Redesigning a nanobody against a DUF6869 protein

The target is a DUF6869 domain-containing protein from Xanthomonadales.

Target sequence: MPLEPELIAAWADAYIRESAKDRDRTKTSDDWWAVADLMLPKTLDNAENAWQVIHAVLARKPSDRVISVLAAGPLEDLIAAFGPEFIDRIEQAAKQDPAFRHLLGGVWKRSTDAVWARIERARGAVW

Starting nanobody, numbered sequentially along the chain: EVQLVESGGGLVQAGGFLRLSCELRGSTSSNYVVAWFRQAPGKEREFVAGMFLNTFYAEFVKGRFTISRDNAKSTVYLQMSSLKPEDTAIYFCARFDPGTGSLTGGTKTYWGRGTQVTVSS

Predicted complex (target, then binder):
């Protein structure tokens, strides 16, 4: 089920606030949930939620630190867990959105060889 | 006003199980994060389990606890099994409301008063 736009916006804002912190961050932040809930999706609905929030975060043009966390965390986890279900949309998004193509450059291989080959063709520069 | 009321704590022997409940009173939107934290004497409050649209657990849980929610009853549960003496703590239910896009943002947080869990050897 699609998320309500206000929830997506609040989640994206919370994600950016939490992700901008150093790796030595405390666990007392009120925004910790925004990162935690996107990681390691267990169901297709979890993956669909992650997909929507990833794009909402990207649309806000966040800092390079947030981009790094977004690529190495939620996007990589999504591809690893649900690559076959999302690869068509990933390819399309990379063609249509240079920011998304850039984001893919931060994803490491944790998927099947078939999915990974398509990721490599869809991405831009590795960073 | 949102109020969180925990129940289900008590004294249990090691290896036993408990189910904690947290009733969320004071009607609000359905889009909120629920979590359980715990605090042992002399220690900082620590995360145990959380749930929004996915579930997430502290590493020390190692599959022994399960968080769940019943939205019809506005109730959150923590099913605890294989309990150990080091699980002895006050367990707090928490609710985190994501900010709306129409306000300054930021997550609003609510805490219960806690329920004591004591695990004897």
């Amino acid at each position: 089920m699609p998320l309500e736009p206000e929830l997506i916006a609040a989640w994206a804002d919370a994600y950016i606030r939490e992700s901008a912190k150093d790796r030595d961050r405390t666990k007392t932040s009120d925004d910790w949930w925004a990162v935690a809930d996107l990681m390691l999706p267990k169901t297709l609905d979890n993956a669909e939620n992650a997909w929507q929030v990833i794009h909402a975060v990207l649309a806000r043009k966040p800092s390079d630190r947030v981009i790094s966390v977004l690529a190495a965390g939620p996007l990589e986890d999504l591809i690893a867990a649900f690559g076959p279900e999302f690869i068509d949309r990933i390819e399309q998004a990379a063609k249509q959105d240079p920011a998304f193509r850039h984001l893919l450059g931060g994803v490491w291989k944790r998927s099947t060889d078939a999915v990974w080959a398509r990721i490599e063709r869809a991405r831009g520069a590795v960073w | 006003e949102v109020q969180l009321v925990e129940s289900g704590g008590g004294l249990v022997q090691a290896g036993g199980f408990l189910r904690l409940s947290c009733e969320l009173r004071g009607s609000t939107s359905s889009n909120y994060v629920v979590a359980w934290f715990r605090q042992a004497p002399g220690k900082e409050r620590e995360f145990v389990a959380g749930m929004f649209l996915n579930t997430f657990y502290a590493e020390f849980v190692k599959g022994r606890f399960t968080i769940s929610r019943d939205n019809a009853k506005s109730t959150v549960y923590l099913q605890m099994s294989s309990l150990k003496p080091e699980d002895t703590a006050i367990y707090f239910c928490a609710r985190f409301d994501p900010g709306t896009g129409s306000l300054t943002g930021g997550t609003k947080t609510y805490w219960g008063r806690g329920t004591q869990v004591t695990v004897s050897s």

All structures and binding effects here are computed predictions, not experimental measurements.

1. Does p.Leu53Val/p.Thr55Ala improve the binder's predicted affinity? In the starting design, our first template, CDR2 residue Leu53 touches target Trp11 and makes backbone hydrogen bonds to target Asp37 and Asn46, while binder Thr55's backbone bonds to target Lys42. No, predicted affinity drops, and the template stays. Val53 adds contact with target Leu3 but loses the Asn46 bond, and Ala55 makes no lasting contact. Weaker polar anchoring may be responsible.

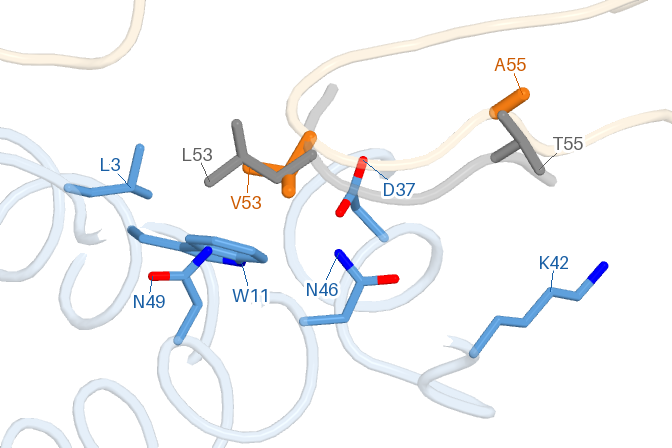
The p.Leu53Val/p.Thr55Ala replacements, with old side chains in gray, new ones in orange, and target residues including Trp11, Asp37 and Lys42 in blue. In every panel, a dashed line is a polar contact in that particular model; the text goes by what most predictions agree on, which may be fewer bonds.

2. Does p.Asn31Tyr strengthen the binder's modelled hold on the target? Asn31, in CDR1, only grazes target Leu7. No, predicted binding gets weaker, so the template is unchanged. Tyr31 rests against Leu7, but binder Thr107 loses its hydrogen bond to target Trp33, which may offset that gain in this template.

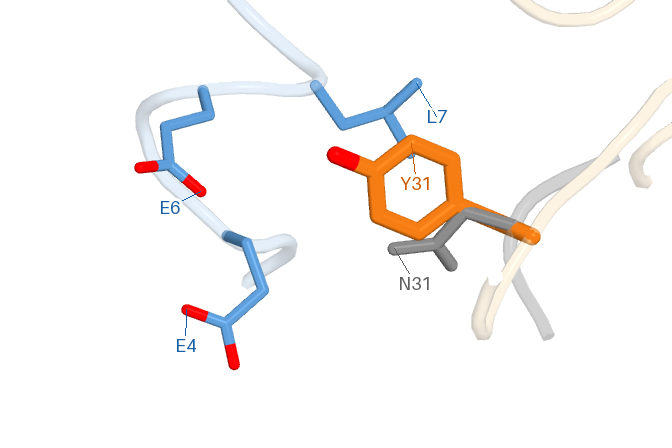
The p.Asn31Tyr replacement beside target Glu4, Glu6 and Leu7.

3. Is predicted binding impaired by p.Phe52Lys/p.Phe96Tyr/p.Gly101Val? Binder Phe52 lies against target Leu7, Trp11, Trp33 and Asp37; in CDR3, Phe96 meets target Trp32 and Gly101 has no regular partner. Yes, it is severely impaired, and the variant is dropped. It cannot be reliably placed on the target. Putting a charged lysine among largely hydrophobic neighbors is a plausible cause, though the other replacements may contribute.

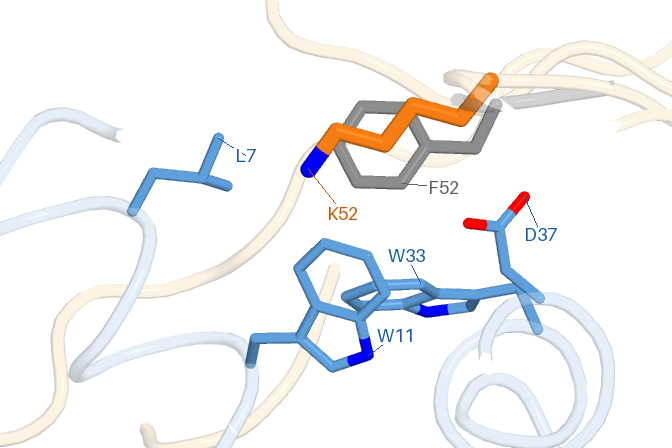
The p.Phe52Lys replacement, overlaid on the template's pose, with target Leu7, Trp11, Trp33 and Asp37.

4. Does p.Phe96His improve computed affinity? The binder's Phe96 leans on target Trp32. Yes, computed affinity improves, and this becomes the template. His96 touches target Asp30, Trp32 and Trp33 and hydrogen-bonds to Trp32, although binder Thr107 loses its bond to Trp33. Histidine keeps a flat ring while adding polar nitrogens, which probably suits a spot where tryptophans border an aspartate.

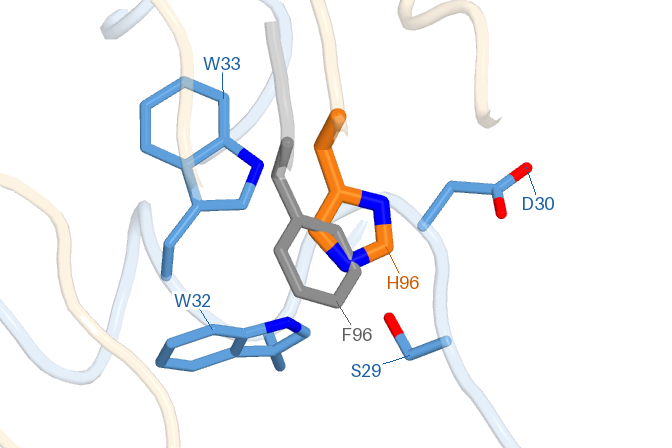
The p.Phe96His replacement with target Asp30, Trp32 and Trp33.

5. Does p.Asn31Tyr/p.Ala35Gly/p.Thr100Ile strengthen predicted binding? Binder Asn31 now sits against target Leu7, binder Ala35 meets target Trp32, and binder Thr100 skims target Glu6. Yes, predicted binding strengthens, and all three enter the template. Tyr31 keeps the Leu7 contact, Gly35 hardly reaches Trp32, and Ile100 has no consistent partner. Elsewhere, binder Phe37 gains contact with Trp32, and the backbones of binder Phe52 and Leu53 bond to target Asp37 and Asn46, respectively, though some other contacts lapse. The benefit may come from better overall seating.

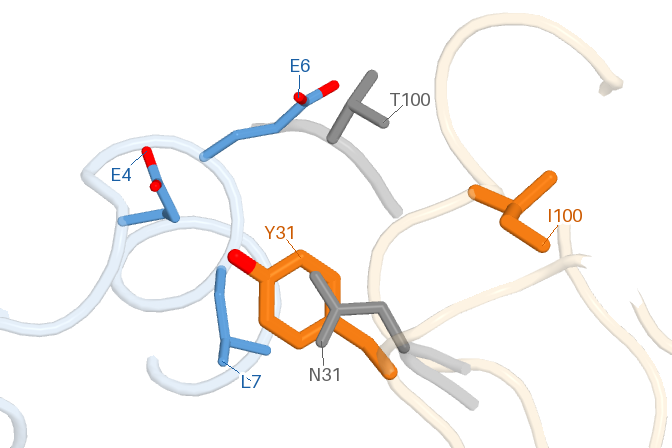
The p.Asn31Tyr/p.Thr100Ile replacements with target Glu4, Glu6 and Leu7.

6. Is modelled binding impaired by p.Phe56Met/p.His96Val? Binder Phe56 covers target Trp32, Trp33, Ala36 and Asp37, while binder His96 touches Trp33 and hydrogen-bonds to the backbone of target Asp30. Yes, it is impaired in the model, and the template stands. Met56 misses Trp32, and Val96 touches both tryptophans but cannot supply the hydrogen bond. Losing either ring could explain the decline.

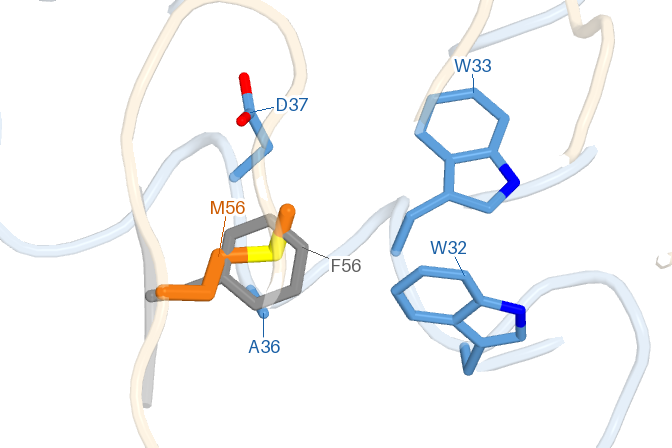
The p.Phe56Met replacement with target Trp32, Trp33, Ala36 and Asp37.

7. Is p.Leu53Lys/p.Ala94Leu/p.His96Tyr expected to improve affinity? Binder Leu53 contacts target Trp11, binder Ala94 brushes target Trp32, and binder His96 engages target Asp30 and Trp33. No, predicted affinity drops sharply, and none is kept. No dependable bound arrangement emerges. A charge beside Trp11 or crowding from the larger CDR3 side chains might be to blame.

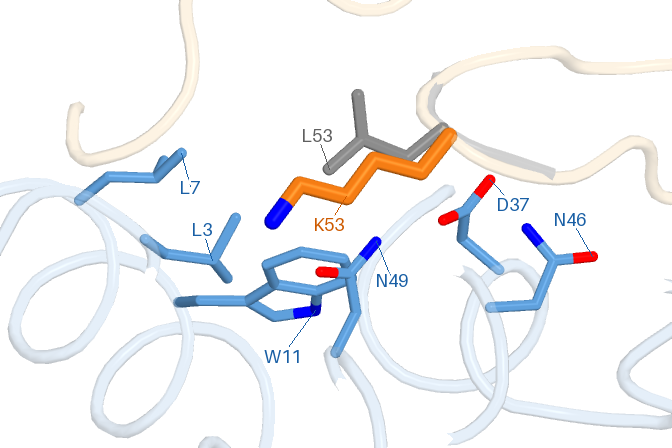
The p.Leu53Lys replacement, overlaid on the template's pose, with target Trp11, Asp37 and Asn46.

8. Does p.Gly99Pro strengthen the computed hold? Gly99, in CDR3, lightly contacts target Glu6 and Ala10. No, computed binding gets much weaker, so glycine stays. Pro99 only grazes Ala10, while binder Phe37 leaves target Trp32 and CDR2 loses backbone bonds to target Asp37 and Asn46. Proline restricts the backbone, so it may reshape the loop and shift the whole binder.

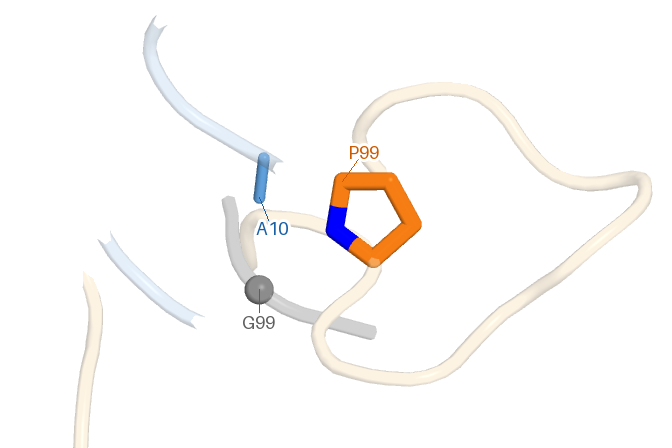
The p.Gly99Pro replacement near target Ala10, with the old binder overlaid on the new pose.

9. Is predicted binding impaired by p.Tyr31Phe/p.Thr55Ala? Binder Tyr31 rests on target Leu7, and binder Thr55 hydrogen-bonds to target Lys42 through both backbone and side chain. Yes, the predicted loss is large, and the template remains. The variant's position on the target is uncertain. Each replacement removes a hydroxyl, and Thr55's has a clear partner, but this trial cannot separate their effects.

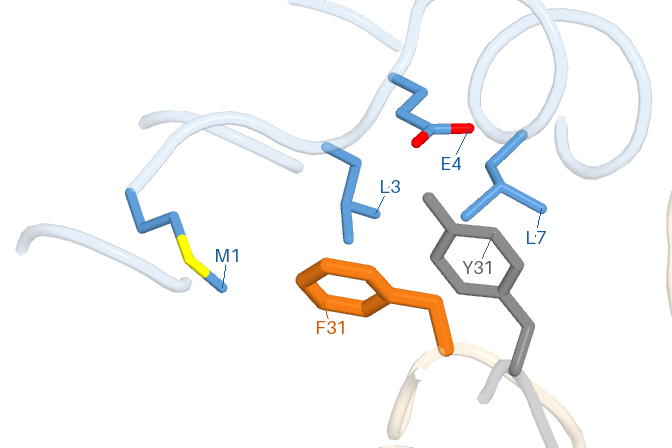
The p.Tyr31Phe replacement with target Leu3, Glu4 and Leu7.

10. Does the reversion p.Tyr31Asn improve modelled affinity? The binder's Tyr31 lies against target Leu7. No, modelled affinity falls steeply, and tyrosine is retained. Asn31 still touches Leu7, but binder Thr109 loses its backbone bond to target Asp30 and its bond to target Trp32. Tyrosine hurts in trial 2 yet helps here, so its value apparently depends on the replacements adopted since. The local contacts do not explain the switch.

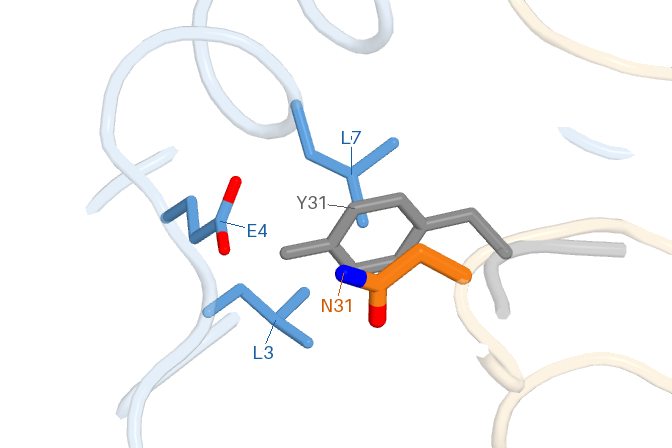
The p.Tyr31Asn replacement with target Leu3, Glu4 and Leu7.

11. Does p.Phe52Ile/p.Pro98Asn strengthen the predicted grip? Both binder residues touch target Leu7 and Trp33, and Phe52 also reaches target Trp11 and Asp37. No, predicted binding gets far weaker, and the template is kept. No trustworthy placement is found. Removing an aromatic ring and introducing a polar amide probably leaves this hydrophobic patch poorly covered.

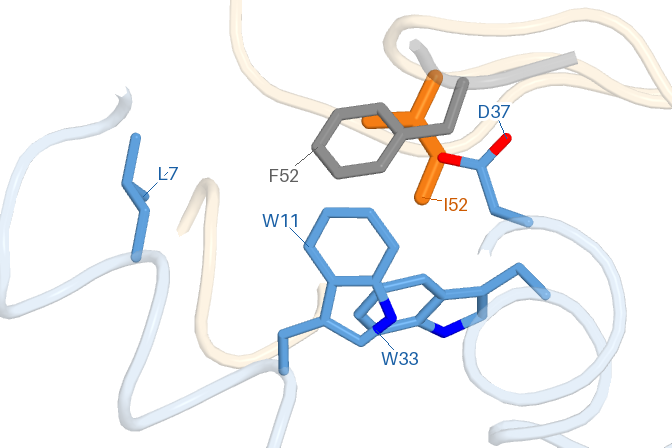
The p.Phe52Ile replacement with target Leu7, Trp11, Trp33 and Asp37.

12. Is computed binding impaired by p.Val34Ile/p.Leu53Ala/p.Thr107Lys? Binder Val34 skims target Trp32, binder Leu53 contacts target Trp11, and binder Thr107 just reaches target Asp30. Yes, computed binding suffers heavily, and the variant is discarded. Ile34 and Ala53 keep the same partners, while Lys107 forms a salt bridge with target Asp31 but approaches the positive target Arg17. Binder Thr109 also loses hydrogen bonds. Charge repulsion or alanine's thinner coverage of Trp11 may outweigh the salt bridge.

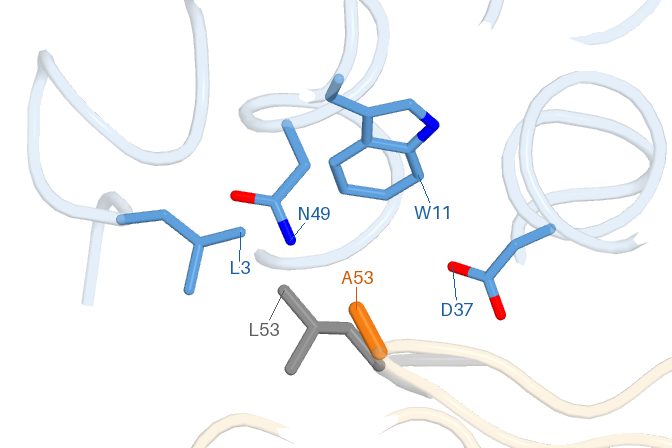
The p.Leu53Ala replacement with target Leu3, Trp11 and Asp37.

13. Does p.Val33Ala/p.Thr109Val improve predicted affinity? Binder Val33 nestles against target Trp32 and Trp33, and binder Thr109 hydrogen-bonds to target Asp30 and Trp32. No, predicted affinity drops greatly, leaving the template as it is. Ala33 still meets both tryptophans, but Val109 touches Asp30 without bonding, and some CDR2 backbone bonds disappear. The missing hydroxyl and the smaller hydrophobic side chain could both matter.

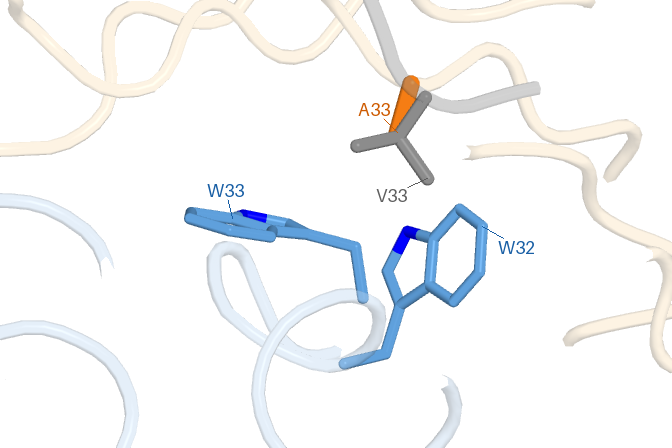
The p.Val33Ala replacement with target Trp32 and Trp33.

14. Does p.Pro98Ile/p.Thr107Ser strengthen modelled binding? Binder Pro98 sits against target Leu7 and Trp33, while binder Thr107 brushes target Asp30. Yes, modelled binding strengthens, and both join the template. Ile98 keeps proline's partners, Ser107 has no persistent contact, and binder Ile100 now reaches Leu7. Binder Thr109 loses some hydrogen bonding. A less constrained loop may cover the hydrophobic patch better, though neither replacement is tested alone.

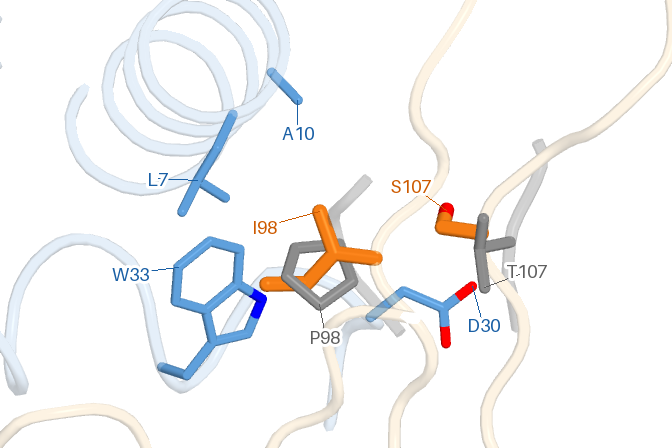
The p.Pro98Ile/p.Thr107Ser replacements with target Leu7, Asp30 and Trp33.

15. Is predicted binding impaired by p.Phe52His/p.Leu53Trp? Both binder residues touch target Trp11 and make backbone bonds to target Asp37, and Phe52 also covers target Leu7 and Trp33. Yes, the predicted damage is severe, and neither is adopted. The model cannot place this variant with confidence. Histidine may be too polar here, or tryptophan too bulky.

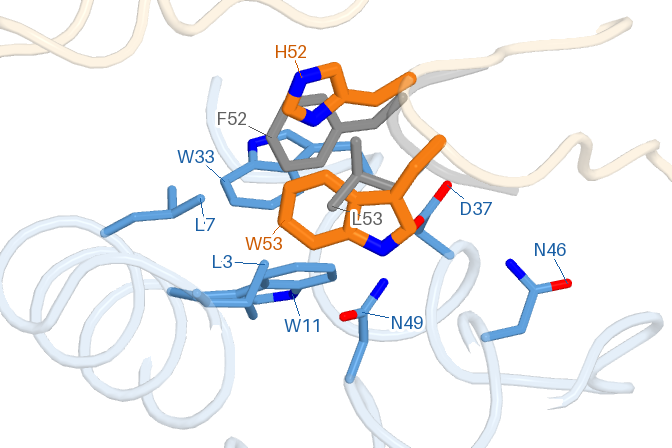
The p.Phe52His/p.Leu53Trp replacements, overlaid on the template's pose, with target Leu7, Trp11, Trp33 and Asp37.

The best design comes from trial 14 and is predicted to bind far better than the start, with a confidently modelled interface. It carries p.Asn31Tyr/p.Ala35Gly/p.Phe96His/p.Pro98Ile/p.Thr100Ile/p.Thr107Ser.

Final sequence: EVQLVESGGGLVQAGGFLRLSCELRGSTSSYYVVGWFRQAPGKEREFVAGMFLNTFYAEFVKGRFTISRDNAKSTVYLQMSSLKPEDTAIYFCARHDIGIGSLTGGSKTYWGRGTQVTVSS

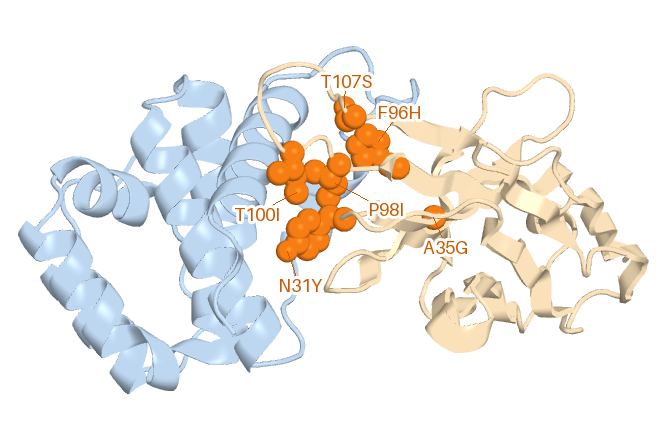
The final complex, with the target in pale blue, the binder in pale orange, and side chains that differ from the start as orange spheres.

The predictions favor hydrophobic cover for target Leu7, Trp11, Trp32 and Trp33. On the binder, this comes from aromatic Phe52 and Phe56, aliphatic Val33, Leu53, Ile98 and Ile100, and framework Phe37 and Phe47. Binder Tyr31 also helps, given the right surrounding sequence.

Around that patch they favor polar partners. The CDR2 backbone and binder Asn54 and Thr55 engage target Asp37, Lys42 and Asn46, while the small polar ring of binder His96 and the hydroxyl of binder Thr109 serve target Asp30.

The clearest thing to avoid in the binder is proline in place of Gly99. Combined replacements also suggest, less directly, avoiding lysine at 52, 53 or 107, losing the phenyl ring at 52 or 56, resizing Leu53, placing a polar residue at 98, and removing the hydroxyl at 55 or 109.